The target is a bacterial excinuclease ABC C subunit domain protein, and the sequence used may be just one domain of it.

Target sequence: MSPRRDWNVYMIRCTDGSLYTGIATDVQRRFREHRSGGVRAAKYFRGHHPEGIVFSRKVGSRRSALMVEAKIKKASKQVKEALIADPPLIDPWMPTGCKG

Starting binder, a nanobody (VHH): QVQLQESGGGLVQAGGSLRLSCAASGSSVSDNFTGWYRQAPGKEREFVATIFSDGLILYADSVKGRFTISRDNAKNTVYLQMNSLKPEDTAVYYCAVWEFRRRRRRRAIFYWGQGTQVTVSS

Structure prediction before any mutation:
């Protein structure tokens, strides 16, 4: 297994219907950390219980993943829900080499 | 009841242009996600161009720079201007409206038109 992995952007649905956006090299592991409620969980989850991963996309470098994350975070709830329902809508925000 | 009526499709030579229209009733194009999707034979339906209630516009990479989506809120109509058409643009084009419901459980419902054929000959 390579010691270096591509970064992904992801969204987690919470039980109250809210969405959390983040980046990680291993989205499943990061979700487990958030769900555990320990010191590694994002502070957002102190008030919002994570229910499941609803969006995940490989991006590449950490820098590129942060740029895509920022676009998703600035987007309206309608746009975030559209990305979940039709994931290819994110393609215009992806770096050229990651478009799929 | 939401109804979507596409028009403007047809046969055109490569390099040519077409303008598609989608008249909506029963749903507001200004309040919802609206856009155009296409499906070529043997392929999955893919997004082409979308416009959101806040005015954000997204294009598939394959059409960026050649296609322009717009809407006329007074006519409750969405348009797709297609320029520099290529044979690979041949598909049935569908108008879509996605209503984000504010009911107890948030569920989005996609409404689709009947489709209009666009055929680009080489």
């Amino acid at each position: 297994m390579s010691p270096r992995r591509d970064w992904n952007v992801y969204m987690i649905r919470c039980t109250d219907g809210s969405l959390y956006t983040g980046i990680a090299t291993d989205v499943q592991r990061r979700f487990r950390e958030h769900r555990s409620g320990g010191v590694r969980a994002a502070k957002y989850f102190r008030g919002h219980h994570p229910e499941g991963i609803v969006f995940s996309r490989k991006v590449g470098s950490r820098r590129s993943a942060l740029m895509v994350e920022a676009k998703i975070k600035k987007a309206s709830k309608q746009v975030k829900e559209a990305l979940i329902a039709d994931p290819p809508l994110i393609d215009p925000w992806m770096p050229t080499g990651c478009k799929g | 009841q939401v109804q979507l009526q596409e028009s403007g499709g047809g046969l055109v030579q490569a390099g040519g242009s077409l303008r598609l229209s989608c008249a909506a009733s029963g749903s507001s194009v200004s309040d919802n996600f609206t856009g155009w999707y296409r499906q070529a034979p043997g392929k999955e339906r893919e997004f082409v161009a979308t416009i959101f209630s806040d005015g954000l516009i997204l294009y598939a990479d394959s059409v960026k720079g050649r296609f322009t989506i717009s809407r006329d809120n007074a006519k409750n109509t969405v348009y797709l201007q297609m320029n520099s058409l290529k044979p690979e643009d041949t598909a049935v084009y569908y108008c879509a409206v996605w209503e984000f419901r504010r009911r107890r459980r948030r569920r989005a419902i996609f409404y689709w038109g009947q489709g209009t054929q666009v055929t680009v000959s080489s």

The site is mainly helical, running from target K77 to W93, with strand residues R13, G17 and E51 and loop residues S76, D86 and K99 also taking part. The starting nanobody meets it with all three CDRs and part of its framework. Numbering is sequential along each chain, not by an antibody scheme. All structures and binding changes here are computed, and none is measured in the lab.

## Mutant 1: F52N and R106K

Once F52N and R106K are made, the predicted interaction with the target is severely undermined. In the starting design, F52 in CDR2 lies against target Q78, V79 and A82, while R106 in CDR3 sits near the like charge of target K77. The mutant cannot be placed reliably, so its contacts are unknown. Asparagine gives up a broad nonpolar face and lysine keeps the positive charge, which makes F52N the likelier cause, though neither is tested alone.

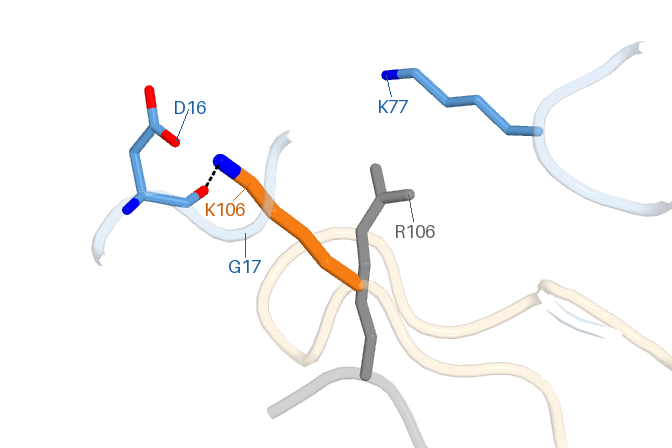
R106K near target D16, G17 and K77, with the old side chain gray, the new one orange and target residues blue. These views use one predicted model apiece and draw its polar contacts as dashes; only those that persist from model to model count as bonds in the text.

## Mutant 2: S53H and Y59W

The S53H, Y59W variant is predicted to lose much of its affinity. S53 in CDR2 hydrogen-bonds to target Q78, both through its backbone and otherwise. Histidine still bonds to Q78 and leans on it, but the backbone bond goes. Position 59, also in CDR2, only grazes target P92 with either ring. Binder D54 gains a hydrogen bond to target S76, while binder F47 and T50 lose target P88 and L89, respectively. The added bulk may shift the binder's seating.

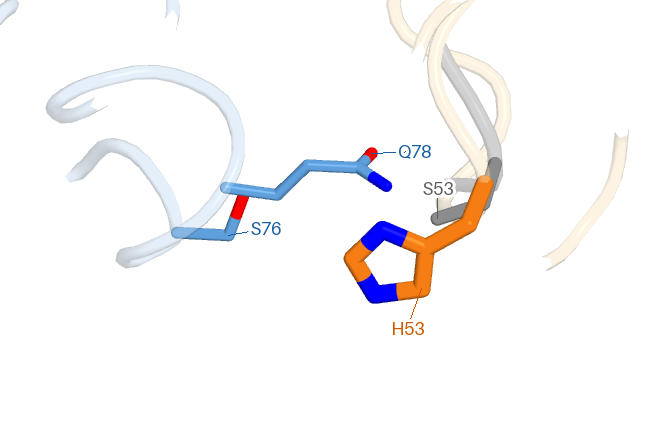
S53H beside target S76 and Q78.

## Mutant 3: F33L and W98Y

The mutant carrying F33L and W98Y is classed as affinity-reducing in the prediction. F33 in CDR1 rests on target A82 and L89, whereas leucine only brushes these and Q78. In CDR3, tyrosine keeps the contacts W98 makes with target E81, A82 and A85. Looser packing is one possible cause, but the replacements cannot be separated. The starting design remains the best so far.

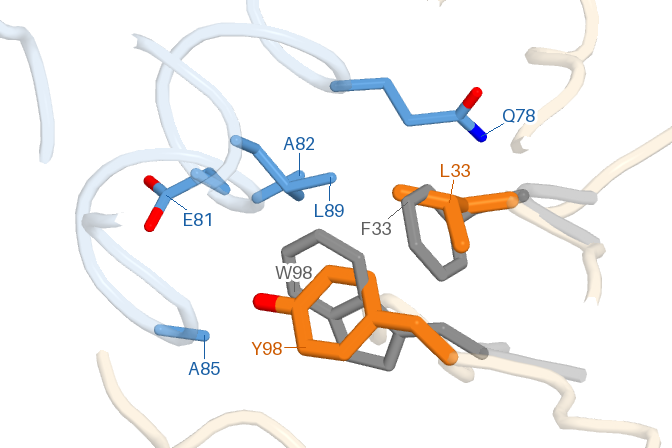
W98Y and F33L with target Q78, E81, A82, A85 and L89.

## Mutant 4: S28T

With S28T in place, the modelled interaction is about as strong as before. Neither serine nor threonine at this CDR1 position makes lasting contact with the target, so the extra methyl group probably has nothing to act on. Binder R105 picks up target G17 without evident benefit, and the replacement is not kept.

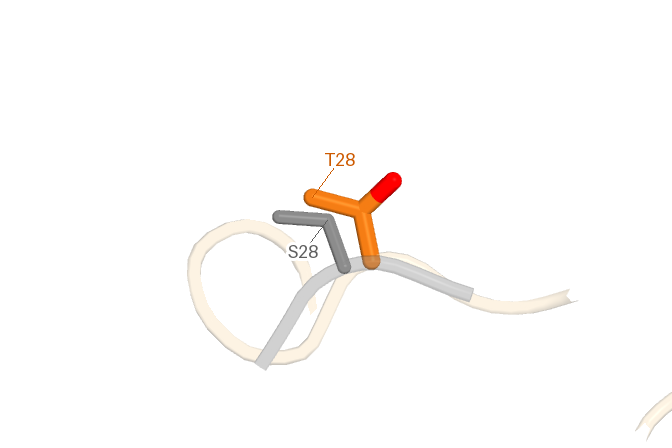
S28T, with no target residue close enough to be drawn.

## Mutant 5: R106P

The R106P variant gains predicted affinity. The CDR3 arginine holds a positive charge close to target K77; proline removes it and settles against target E81, which binder W98 stops touching. Relief of charge repulsion is a plausible reason, and proline may also stiffen the loop. This becomes the best design so far.

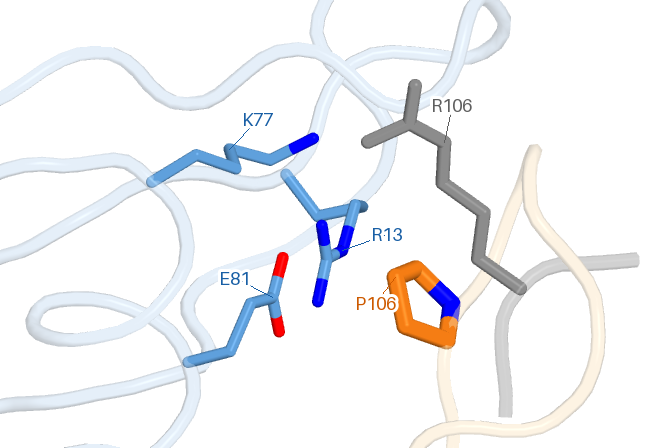
R106P with target R13, K77 and E81.

## Mutant 6: S53P and L58G

S53P with L58G is classed as strongly affinity-reducing by computation. Before these CDR2 replacements, S53 hydrogen-bonds to target Q78 and L58 lies on target W93; afterwards there is no dependable model of the complex. Proline has neither a hydroxyl nor a backbone NH, and glycine has no side chain to cover a tryptophan. Either loss could be responsible.

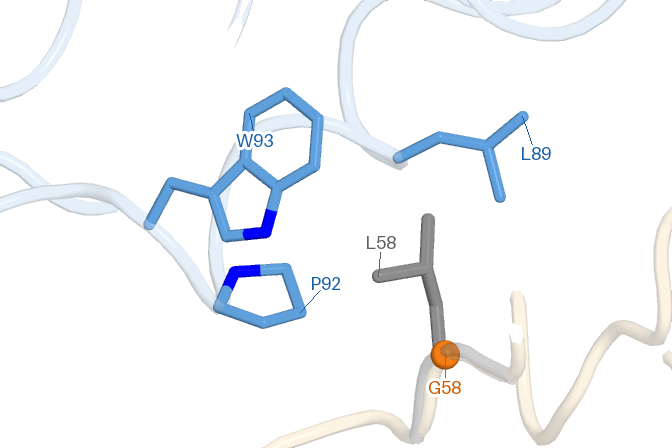
L58G laid onto the earlier design's pose, with target L89, P92 and W93.

## Mutant 7: F33A and Y59N

Once F33A and Y59N are made, the predicted interaction is strengthened. F33, by now against target Q78 and A82, becomes an alanine that just reaches Q78. Position 59 still only skims target P92. Binder T50 and D61 lose packing with target L89 and K99, respectively, so the contacts do not explain the gain. A large side chain at 33 appears dispensable, but neither replacement can take the credit alone. Both are carried forward.

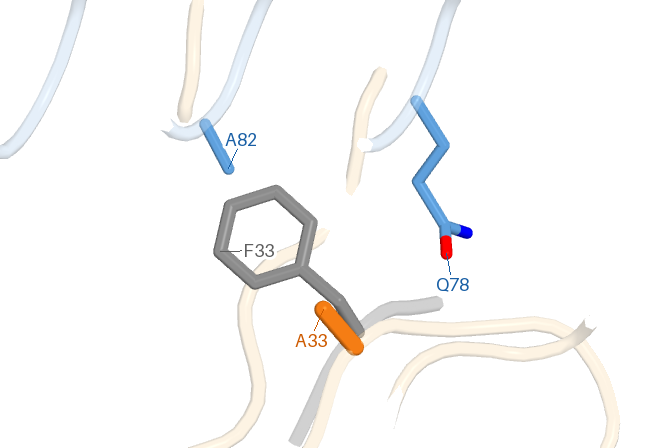
F33A beside target Q78 and A82.

## Mutant 8: F52I

The F52I variant suffers a large loss of predicted affinity. The phenylalanine spans target Q78, V79 and A82, and with isoleucine the binder has no trustworthy placement. This single replacement suggests that being hydrophobic is not enough here. The flat ring probably covers the helix in a way that a smaller, branched side chain cannot.

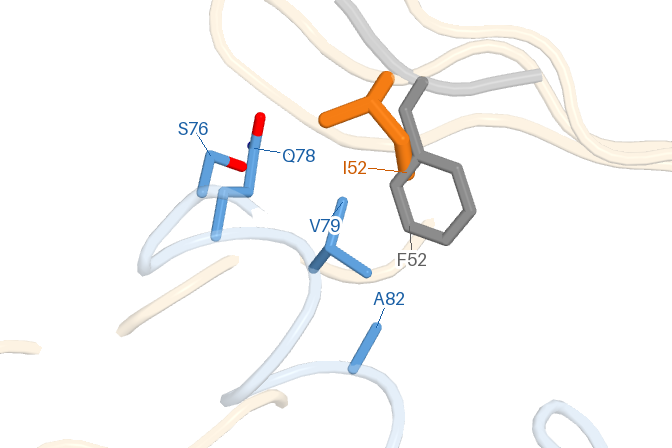
F52I with target S76, Q78, V79 and A82.

## Mutant 9: L56I and R103D

The prediction classes L56I with R103D as affinity-reducing. L56 in CDR2 touches target V79, but isoleucine, which branches nearer the backbone, does not hold that contact. Position 103 in CDR3 has no stable partner with either charge. Binder P106 also loses target R13, while D61 regains packing with target K99. The missing V79 contact may be the cause, though the charge reversal could matter too.

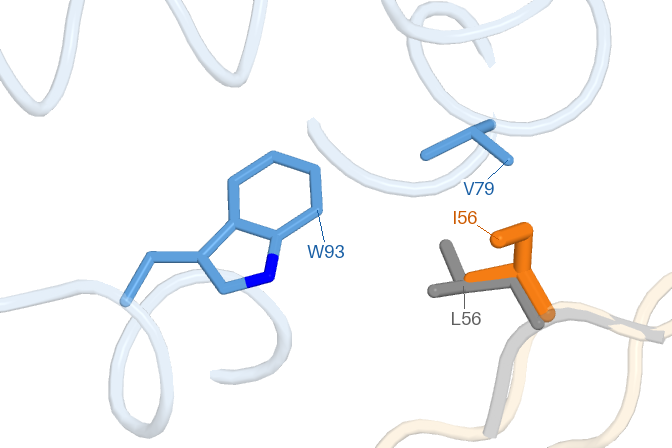
L56I near target V79 and W93.

## Mutant 10: L56N and L58R

After L56N and L58R, the modelled interaction is greatly weakened. These CDR2 leucines cover nonpolar surface, L56 on target V79 and L58 on target L89 and W93. The mutant's position on the target is uncertain. An amide and a charged group are probably poor partners for this patch, although their separate effects are unknown.

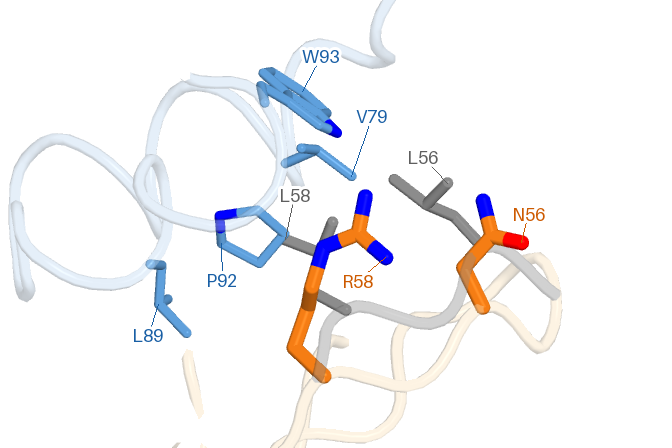
L58R and L56N with target V79, L89, P92 and W93.

## Mutant 11: F52V and L56I

The F52V, L56I variant is expected to lose a great deal of affinity. Both original CDR2 residues meet target V79, and F52 also reaches target Q78 and A82. No convincing complex emerges with the replacements. Valine is smaller still than the isoleucine tried at 52, so the result fits a need for the ring, with L56I possibly adding to the loss.

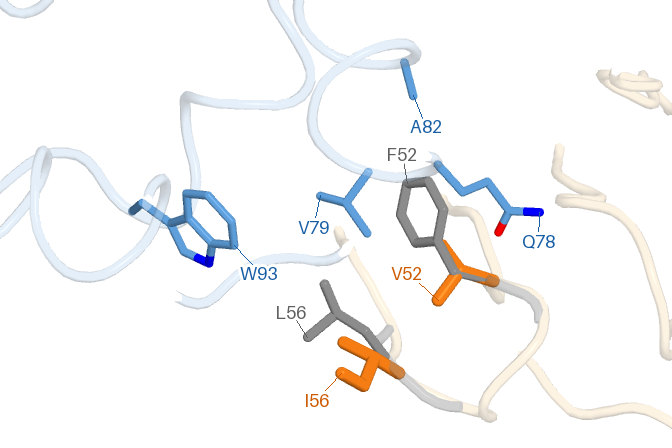
F52V and L56I laid onto the earlier design's pose, with target Q78, V79, A82 and W93.

## Mutant 12: A108V

A108V is classed as affinity-neutral in the prediction. Alanine at this CDR3 position is only just within reach of target A85, while valine sits against both A85 and E81. There is room for the larger side chain, but added contact does not necessarily help. The best design so far keeps alanine.

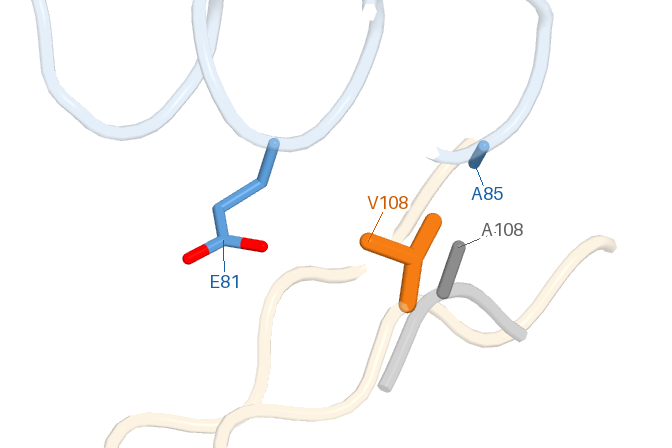
A108V beside target E81 and A85.

## Mutant 13: W98L and F100L

Once W98L and F100L are made, the computed interaction is strengthened. In CDR3, W98 touches target A82 and A85, and leucine keeps only A82. F100 touches target E81, while leucine extends to K77 and Q78 as well. Binder A33 also closes up against Q78. The smaller side chains may let the loop fit the helix more snugly, including the nonpolar stems of its long polar residues. The pair is carried forward, with the credit undivided.

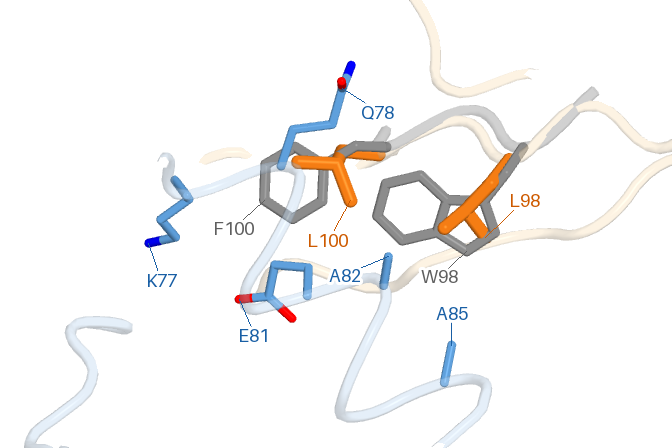
W98L and F100L with target K77, Q78, E81, A82 and A85.

## Mutant 14: A33D

The A33D variant drops sharply in predicted affinity. The CDR1 alanine nestles against target Q78, and aspartate leaves the binding mode unresolved. Phenylalanine, leucine and alanine all allow a modelled complex in earlier designs, so size alone is an unlikely explanation. More probably, a charge is costly to bury in this spot.

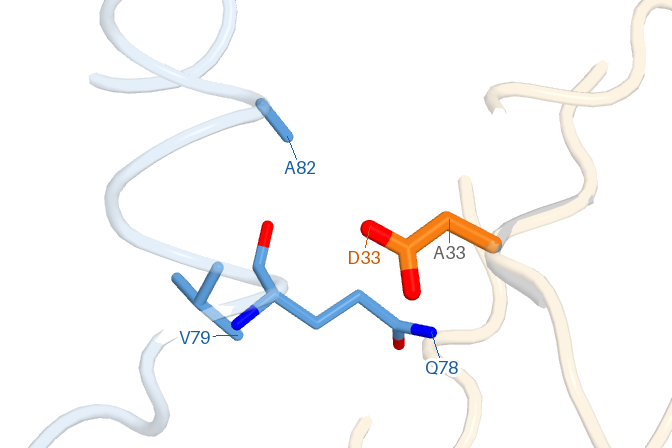
A33D laid onto the earlier design's pose, with target Q78, V79 and A82.

## Mutant 15: L58H and L98W

The combination of L58H and L98W is classed as strongly affinity-reducing by computation. L58 in CDR2 fits against target L89, P92 and W93, and L98 in CDR3 against target A82; the mutant yields no credible arrangement. Tryptophan at 98 is accommodated in earlier designs, which points toward the polar histidine. However, tryptophan may fit less well now that its neighbors have changed.

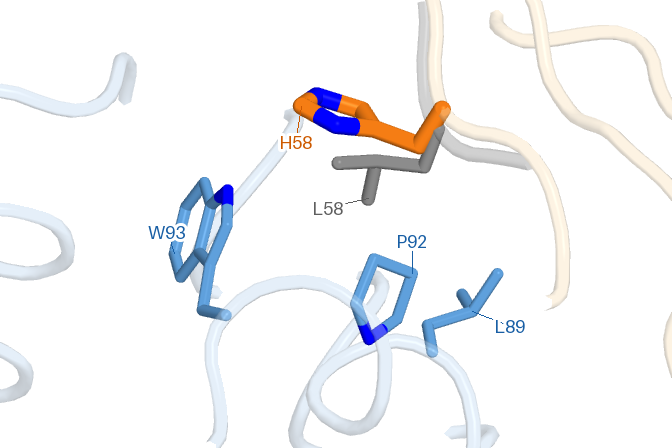
L58H laid onto the earlier design's pose, with target L89, P92 and W93.

## Mutant 16: D54Y and P106E

With D54Y and P106E, the predicted interaction is badly undermined. D54 in CDR2 is in marginal contact with target S76, and P106 in CDR3 rests on target G17 and K77. The mutant cannot be positioned with confidence. Glutamate might seem to suit K77, but it gives up proline's rigidity and could be repelled by target E81. Tyrosine may also crowd CDR2, so the cause stays open.

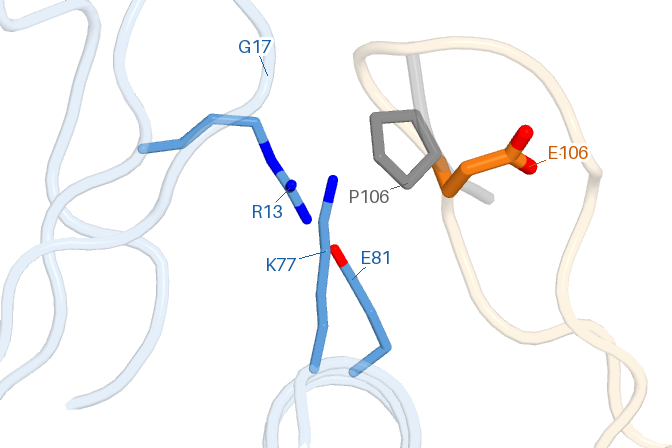
P106E with target R13, G17, K77 and E81.

## The final design

The best design overall is mutant 13, which carries F33A, Y59N, W98L, F100L and R106P. Its predicted binding is far better than that of the start, and its interface is modelled with confidence.

Final sequence: QVQLQESGGGLVQAGGSLRLSCAASGSSVSDNATGWYRQAPGKEREFVATIFSDGLILNADSVKGRFTISRDNAKNTVYLQMNSLKPEDTAVYYCAVLELRRRRRPRAIFYWGQGTQVTVSS

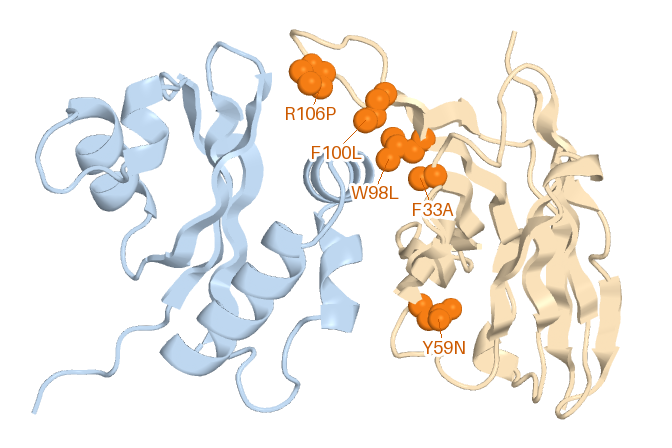
The final complex, with the target pale blue, the binder pale orange and side chains that differ from the start as orange spheres.

## What the target wants

The predictions favor keeping the CDR2 surface: aromatic F52 over target Q78, V79 and A82, small S53 hydrogen-bonding to Q78, L56 on V79, and L58 on L89, P92 and W93. Only position 52 among these is tested alone. Beside them, the predictions favor a small uncharged residue at binder 33, leucines at 98 and 100 along the target's K77 to A82 stretch, and proline at 106 next to K77.

Other contacts in the final model go untested. Framework Y37 hydrogen-bonds to target D86, F47 covers target P88, L89 and P92, and D61 forms a salt bridge with target K99. Binder D31 makes a backbone hydrogen bond to target Q78, R105 pairs with target E51, and F110 rests on target A85.

The predictions argue against giving up the ring at binder 52, putting aspartate at 33 or keeping arginine at 106. Less certainly, they disfavor polar or very small residues at 58 and replacement of S53 or L56. Slightly larger side chains at 28 and 108 make little predicted difference.